The target was a succinyltransferase-like protein from Bacillota, possibly a single domain of it. The site lay near its N terminus, covering the opening loop, a short helix and neighbouring strands.

Target sequence: MKDYSLIKTCLINSFSRNLNCKNGQLKIYRGAKLDLHSTAKIDLNADLHMNMYHFKGSKAEGYLKMHENSKLHVNGEFKVFYGSTIQIFKDAELTIGKGYINSNSVIACSKNICICDGATIARGVYIYDGDHHKIQDDKGNTLNPSKPIFIGENVWIGTNSVILKGVDIGKGSIVAAGSVVTKNVPPNTIVAGVPAKIIKYIQRWG

The starting design, a 76-residue helical minibinder: SDLGGVSYVALALLLGKPPKNEERMREVAREVLDLIFEIGRDVARRHPGASPQEVADEVERELRRSPRFQELKRRA

In silico complex, binder last:
């Protein structure tokens, strides 16, 4: 367990009032930064690893930032690689199953994001269910409201891809590297491009 | 108290030594954990507004300077 912090893991899981450690712990690696509002809640039914798998000499910091009344449900072992950020905004809810997100990636949850079991999320992936700044029309109406994201079971998201608000990715699907996904992806489908388009229907991968 | 699932490998890395004897290492692990929580409670008492991460950071610094910890390292 290179870069694992026994001291921080023991103390944070024992003292933090944010954590409900039913069947797992928040496992802290070197450079992990926690910024948890006192009202934020983390429900640990499995281990969540923060800032894991540093390259030799890396000083990358990984962030778990949780705002007022935000919720994180960890329902399967999830590994957040070095340099990645999870940010859950006020009143927002993130649910994650077994899987991982590779280095320098961002999950920014403004409403609701669900990532099912078997997620294989590569480096530099951005998952945003909101824009974080309002765009208004002449009448003051918000044009860009946050919309939930759903990532189905056994989804593979390639390097440098962007998943935008309101997108459902069906189980078994693949987002090719460098894609910007703006529309739902059917199950067992490969999408690619900016904006992503259906390339092929598949039986399964892996 | 026992935190359960304390990694033998993680403990050996903290001590800076490969394990020499499983029984001795288990005994030292208990004493190291007791010391960590003793320091943790003391830090938290001295800084009641500190976050869990801030307490853990200070405990890490104080543990490294602790004569008790240095003795435990020698015994491991």
């Amino acid at each position: 367990m290179k870069d694992y912090s026994l001291i921080k893991t023991c103390l944070i899981n024992s003292f933090s009032r944010n954590l409900n450690c039913k069947n797992g712990q928040l496992k802290i690696y070197r450079g992990a930064k926690l910024d948890l509002h006192s009202t934020a809640k983390i429900d640990l039914n499995a281990d969540l690893h923060m800032n894991m798998y540093h390259f030799k000499g890396s000083k990358a910091e990984g962030y778990l930032k949780m705002h007022e009344n935000s919720k994180l449900h960890v329902n399967g072992e999830f590994k957040v690689f070095y340099g990645s950020t999870i940010q859950i905004f006020k009143d927002a809810e993130l649910t994650i199953g077994k899987g991982y997100i590779n280095s320098n990636s961002v999950i920014a949850c403004s409403k609701n994001i669900c990532i099912c079991d078997g997620a294989t999320i590569a480096r530099g992936v951005y998952i945003y269910d909101g824009d974080h700044h309002k765009i208004q029309d002449d009448k003051g109406n918000t044009l860009n409201p946050s919309k939930p994201i759903f990532i189905g079971e056994n989804v593979w998201i390639g390097t440098n891809s962007v998943i935008l608000k309101g997108v459902d990715i069906g189980k078994g699907s693949i987002v090719a590297a460098g894609s910007v996904v703006t529309k739902n992806v059917p199950p067992n489908t490969i999408v690619a491009g900016v904006p992503a388009k259906i390339i092929k229907y598949i039986q399964r991968w892996g | 108290s026992d935190l359960g699932g304390v990694s033998y490998v993680a403990l050996a890395l903290l001590l800076g030594k490969p394990p020499k004897n499983e029984e001795r290492m288990r005994e030292v692990a208990r004493e190291v954990l007791d010391l960590i929580f003793e320091i943790g409670r003391d830090v938290a008492r001295r800084h009641p507004g500190a976050s869990p991460q801030e307490v853990a950071d200070e405990v890490e610094r104080e543990l490294r300077r602790s004569p008790r910890f240095q003795e435990l390292k020698r015994r491991a």

All structures and shifts in binding described here came from computation, not experiment. Each round mutated the working design, meaning the best binder so far, and only improvements were carried forward.

## Round 1

Binder Leu13 in helix 1 and Phe37 in helix 2 both went to Arg. Their original contacts were unknown because the start could not be placed reliably on the target. The pair was predicted to stabilize the complex greatly and was kept. Arg37 lay against target Cys10, Ser14 and Phe15 and hydrogen-bonded to Ser14, while Arg13 only grazed target Met1 and Lys2. Arginine's long stem and polar tip probably suited the mixed surface around Ser14, though neither mutation was tested alone.

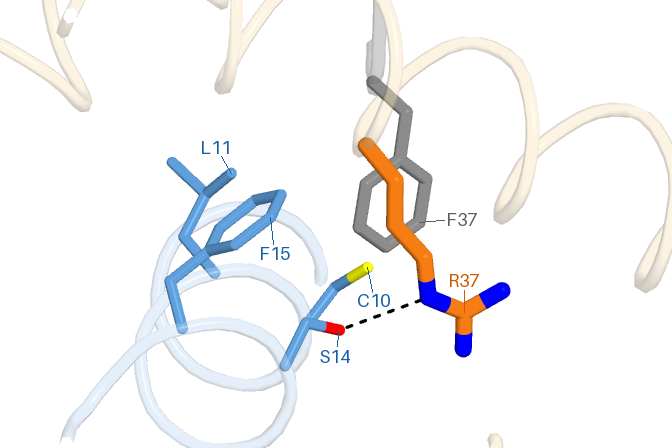
Phe37 to Arg near target Cys10, Leu11, Ser14 and Phe15, with the old side chain gray, the new one orange and target residues blue. The close-ups each come from a single predicted structure, whose polar contacts are dashed; the text goes by what most predictions agree on, which may be fewer bonds.

## Round 2

Arg37 to Tyr came with Ala56 to Ile in helix 3. The arginine had contacted target Cys10, Ser14 and Phe15, and the alanine target Lys8. A large destabilization was predicted, and no dependable binding mode remained. A rigid ring may have been a poor substitute for arginine, or isoleucine may have crowded Lys8.

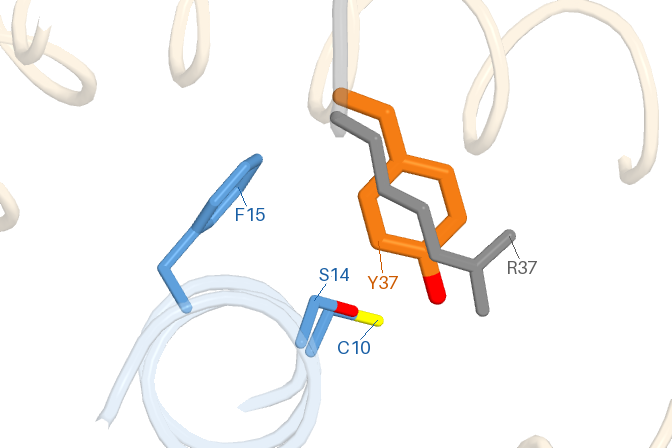
Arg37 to Tyr, with target Cys10, Ser14 and Phe15.

## Round 3

Gln53 to Asp changed a helix 3 residue that hydrogen-bonded to target Lys8. This was predicted to stabilize the complex and joined the working design. Asp53 formed salt bridges with target Lys8 and Lys33, so the gain likely came from setting a negative charge between two positive ones.

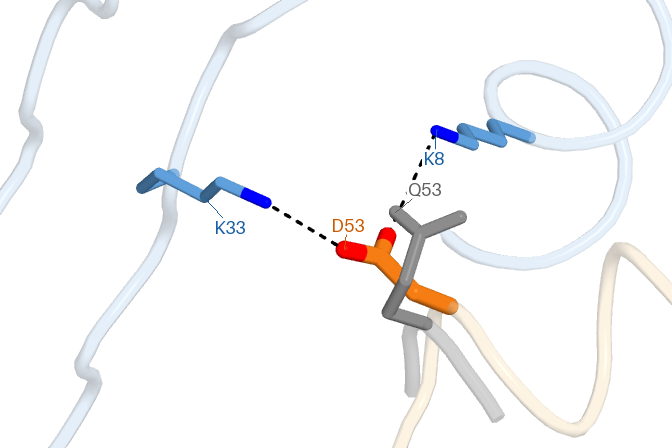
Gln53 to Asp beside target Lys8 and Lys33.

## Round 4

In helix 1, Val9 to Asn replaced a side chain that just brushed target Met1. Predicted stability hardly moved, so valine stayed. Asn9 made no lasting contact, suggesting that this position contributed little.

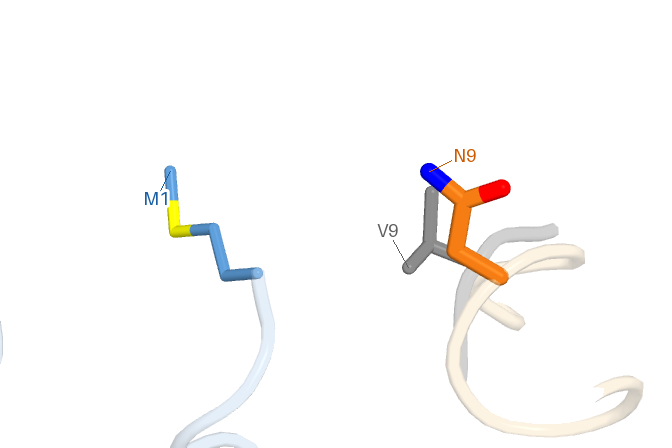
Val9 to Asn near target Met1.

## Round 5

The binder's Leu11, resting against target Leu6 from helix 1, went to Met. The complex was predicted to be about equally stable. Met11 kept the contact, and binder Ala10 also reached Leu6. One greasy side chain apparently served as well as the other.

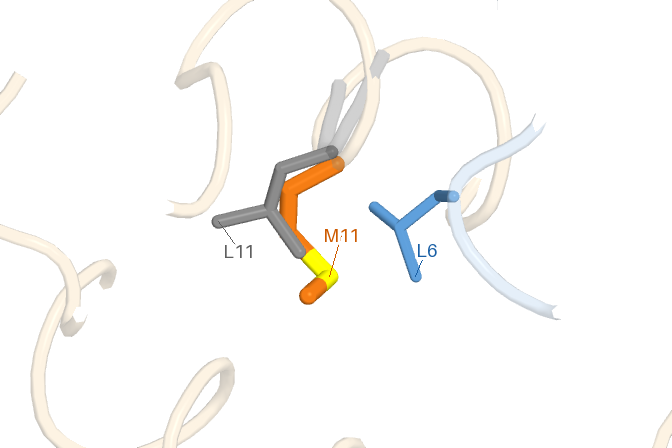
Binder Leu11 to Met beside target Leu6.

## Round 6

Leu33 to Phe in helix 2 was paired with Asp53 to Pro. The leucine had touched target Leu6 and Cys10, and the aspartate had bridged target Lys8 and Lys33. Together they were predicted to destabilize the complex. Phe33 retained only Leu6, and Pro53 had no persistent partner. Losing the salt bridges was a plausible cause, but the altered packing could also have mattered.

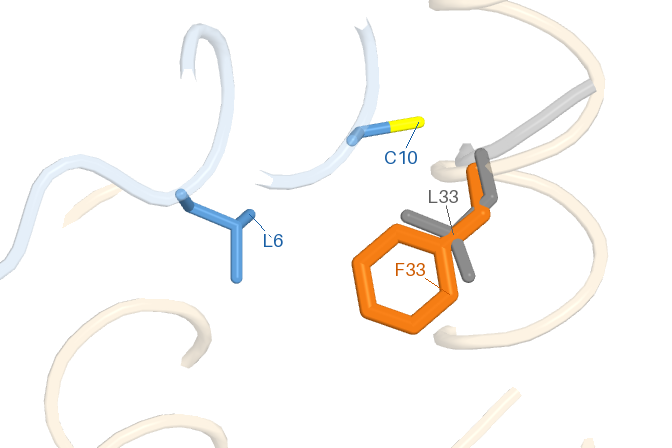
Leu33 to Phe, with target Leu6 and Cys10.

## Round 7

Glu22 to Pro altered a helix 2 position with no regular target contact. The prediction was essentially neutral. Pro22 stayed off the interface too, which probably explained the tolerance. A backbone hydrogen bond appeared between binder Gly4 and target Gln25 without evident benefit.

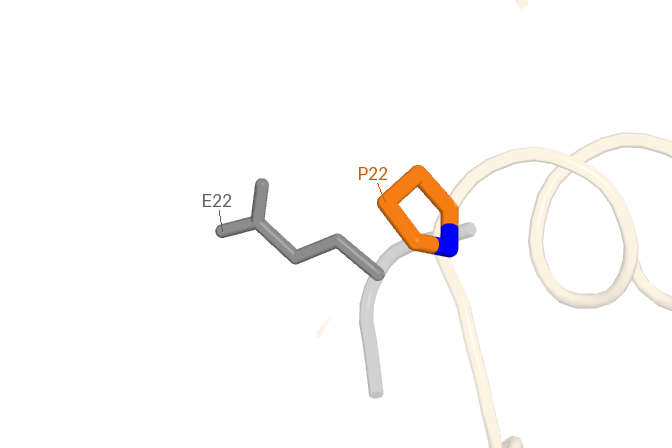
Glu22 to Pro, with no target residue near enough to draw.

## Round 8

Gly4 to Thr, in a loop skimming target Gln25, accompanied Glu60 to Leu, on helix 3 against target Ile7. Modelled stability remained much the same. Both contacts persisted, so leucine may simply have replaced the packing supplied by glutamate's carbon stem.

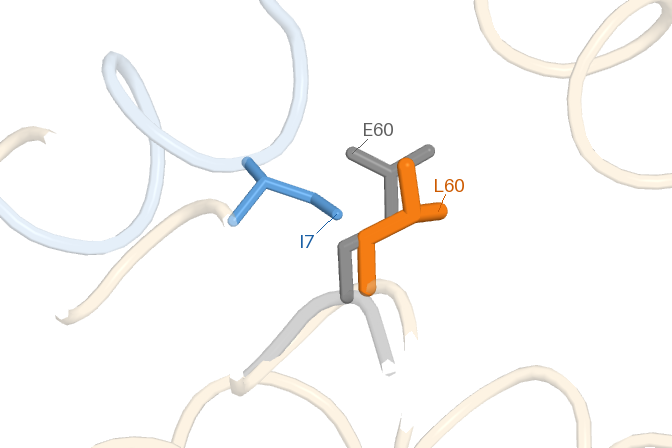
Glu60 to Leu next to target Ile7.

## Round 9

Binder Leu11 to Ile and Arg13 to Leu were made together. Leu11 had sat against target Leu6, while Arg13 had lightly touched target Met1 and Lys2. The combination was predicted to destabilize the complex. Ile11 now only grazed Leu6, and Leu13 lost steady contact. From this pair alone, either could have been responsible.

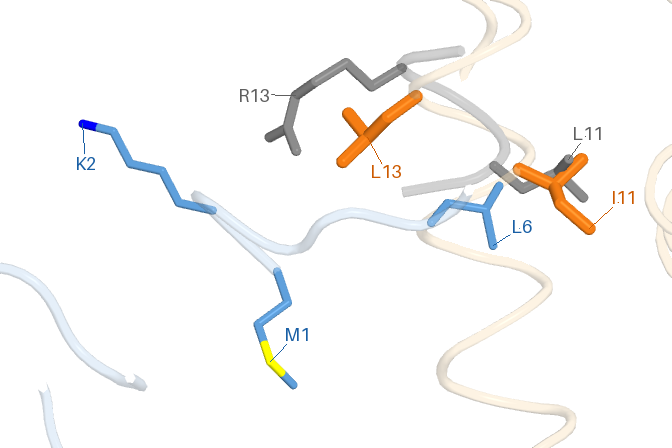
Arg13 to Leu and Leu11 to Ile, with target Met1, Lys2 and Leu6.

## Round 10

Binder Leu11 to Ile was then made alone, again at the contact with target Leu6. No appreciable change in stability was predicted, and Ile11 held that contact. This pointed to Arg13 to Leu as the liability in round 9, at least alongside Ile11, perhaps because leucine lacked arginine's reach and polar tip.

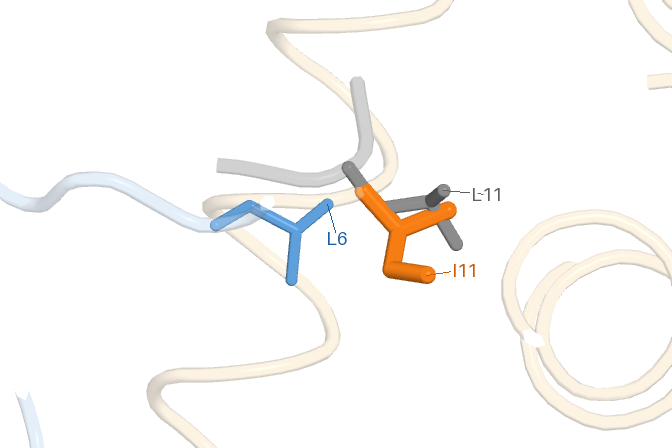
Binder Leu11 to Ile beside target Leu6.

## Round 11

Ile36 to Leu reshaped a helix 2 side chain nestled among target Ile7, Cys10 and Leu11. The swap was predicted to destabilize the complex. Leu36 lost target Leu11 and binder Arg37 lost Cys10, although binder Ala10 gained target Leu6. The two isomers are similarly hydrophobic, so shape probably mattered here.

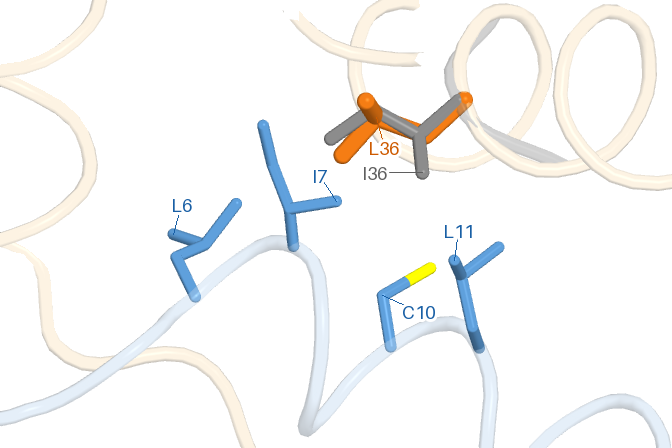
Ile36 to Leu among target Leu6, Ile7, Cys10 and Leu11.

## Round 12

Farther along helix 2, Arg41 to Lys changed a residue lying against target Phe15. Computed stability held level. Lys41 met the same ring, presumably because both side chains offered a long carbon stem.

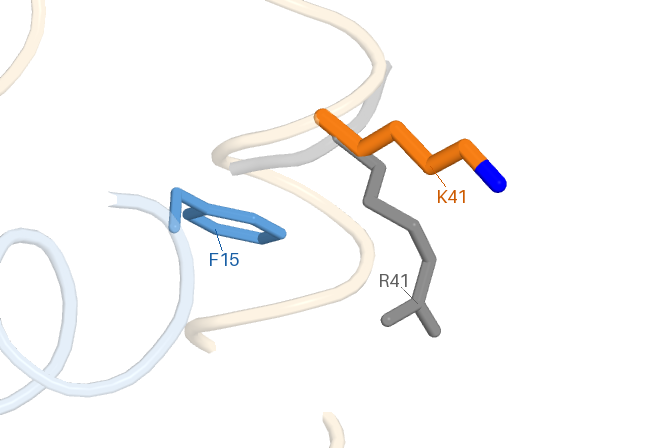
Arg41 to Lys next to target Phe15.

## Round 13

Binder Ala29 to Tyr enlarged a helix 2 residue that had no consistent target contact. The mutation was predicted to stabilize the complex and entered the working design. The new ring reached target Leu6, likely covering hydrophobic surface that alanine was too short to bury.

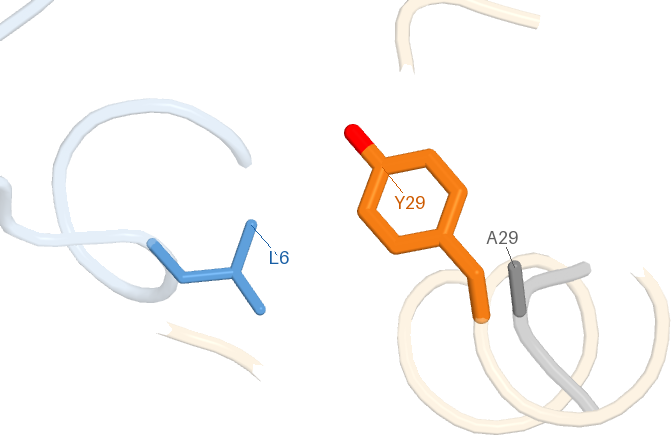
Binder Ala29 to Tyr near target Leu6.

## Round 14

Ser7 to Thr and Ala10 to Glu both lay in helix 1, where the serine had brushed target Tyr4 and the alanine had rested on it. The net predicted effect was negligible, and neither was kept. Glu10 formed a salt bridge with target Lys2 and contacted Tyr4 and Leu6, while Thr7 skimmed target Tyr4, Leu6 and Lys27. Binder Val6 gained target Tyr29 and binder Leu14 gained target Leu6, but the binder's own Leu11 and Tyr29 lost Leu6. The gains and losses may have cancelled.

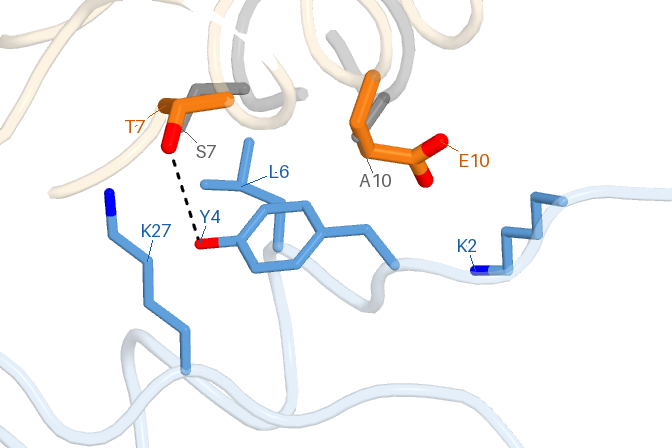
Ala10 to Glu and Ser7 to Thr, with target Lys2, Tyr4, Leu6 and Lys27.

## Round 15

Arg13 to His was combined with Ile36 to Tyr. In the working design, Arg13 now lay against target Lys2 and hydrogen-bonded to its backbone, while Ile36 contacted target Ile7, Cys10 and Leu11. These mutations were predicted to destabilize the complex severely, leaving no trustworthy placement. Tyrosine was plausibly too bulky for that shape-sensitive spot, and histidine may have fallen short of the backbone.

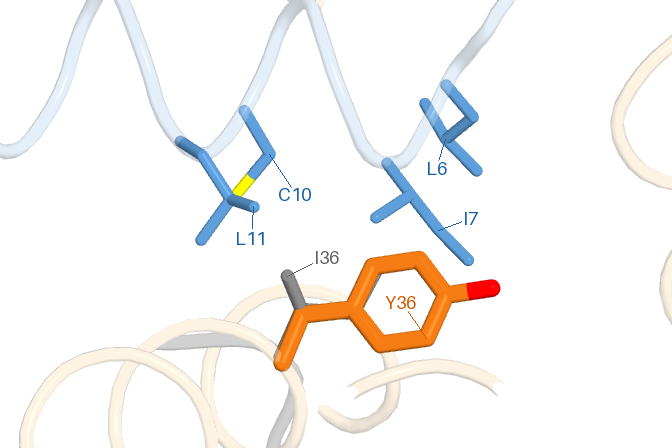
Ile36 to Tyr, overlaid on the earlier design's pose, with target Leu6, Ile7, Cys10 and Leu11.

## Round 16

Binder Val6 to Leu in helix 1 came with Ala56 to Thr. The valine had touched target Met1 and Tyr4, and the alanine target Lys8. The prediction was a destabilized complex. The new leucine kept only Met1, while Thr56 contacted target Ile7 as well as Lys8. Either losing Tyr4 or crowding the target helix could have been the cost.

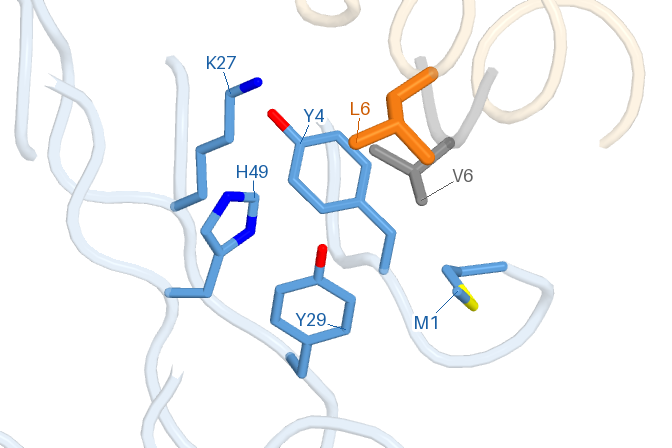
Binder Val6 to Leu, with target Met1, Tyr4, Lys27, Tyr29 and His49.

## Round 17

Arg13 to Lys changed the residue bonded to the backbone of target Lys2, and Val59 to Ala changed a helix 3 contact with target Ile7 and Leu11. Strong destabilization was predicted. Lys13 merely brushed target Met1, Lys2 and Asp3, and Ala59 scarcely reached target Leu11. Binder Val6 lost target Tyr4, and binder Tyr29 and Leu33 lost target Leu6. New contacts from binder Gly4, Leu14 and Leu63 evidently did not compensate. Loosening two separate anchors may have shifted the whole interface.

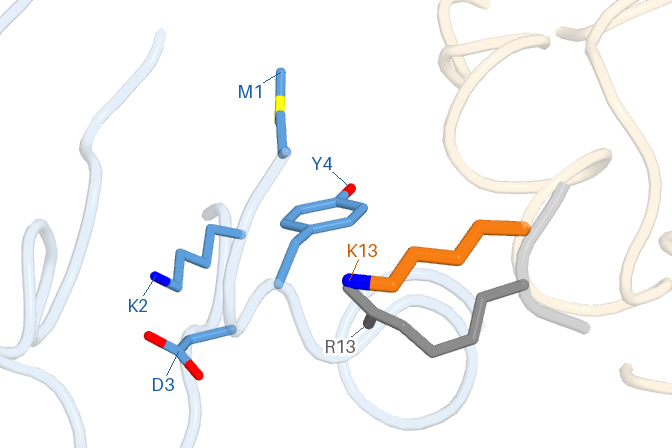
Arg13 to Lys near target Met1, Lys2, Asp3 and Tyr4.

## Round 18

Ser7 to Met lengthened a side chain in glancing contact with target Tyr4. It was predicted to destabilize the complex. Met7 actually lay more fully against Tyr4, so the contacts did not explain the result.

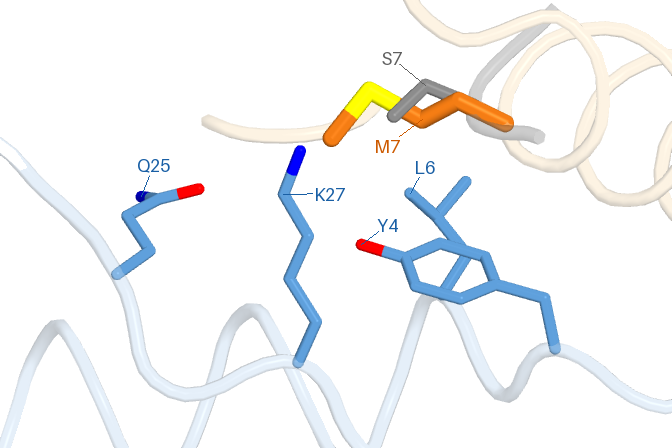
Ser7 to Met, with target Tyr4, Leu6, Gln25 and Lys27.

## The final design and the target's preferences

The best design came from round 13 and carried Leu13 to Arg, Ala29 to Tyr, Phe37 to Arg and Gln53 to Asp. Its complex was predicted to be far more stable than the start's, with a confidently modelled interface.

Final sequence: SDLGGVSYVALARLLGKPPKNEERMREVYREVLDLIREIGRDVARRHPGASPDEVADEVERELRRSPRFQELKRRA

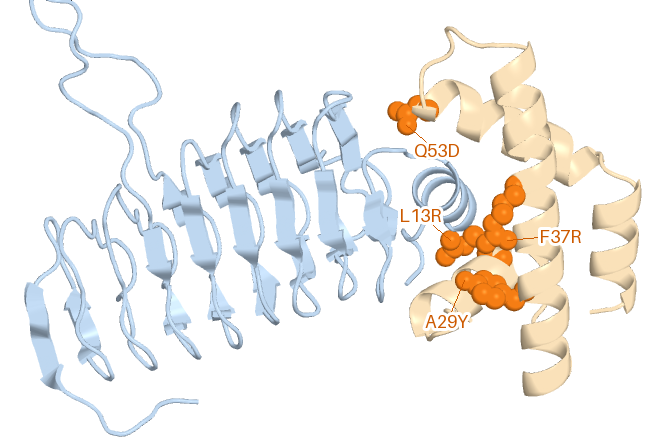
The final complex, with the target pale blue, the binder pale orange and side chains differing from the start as orange spheres.

The predictions favored a close hydrophobic fit around the target helix: binder Ile36 and Val59 against target Ile7 and Leu11, and binder Leu11, Tyr29 and Leu33 around target Leu6. Around that core they favored an acid at binder position 53 for target Lys8 and Lys33, and arginines at 13 and 37 to hydrogen-bond with the target's Lys2 backbone and Ser14. Binder position 11 accepted Met or Ile, and 41 accepted Lys.

On the binder, they argued against reshaping Ile36 or putting Met at position 7. With less certainty, since these mutations came in pairs, they also disfavored replacing Arg13, Arg37 or Asp53, shrinking Val59, and enlarging Val6, Leu33 or Ala56.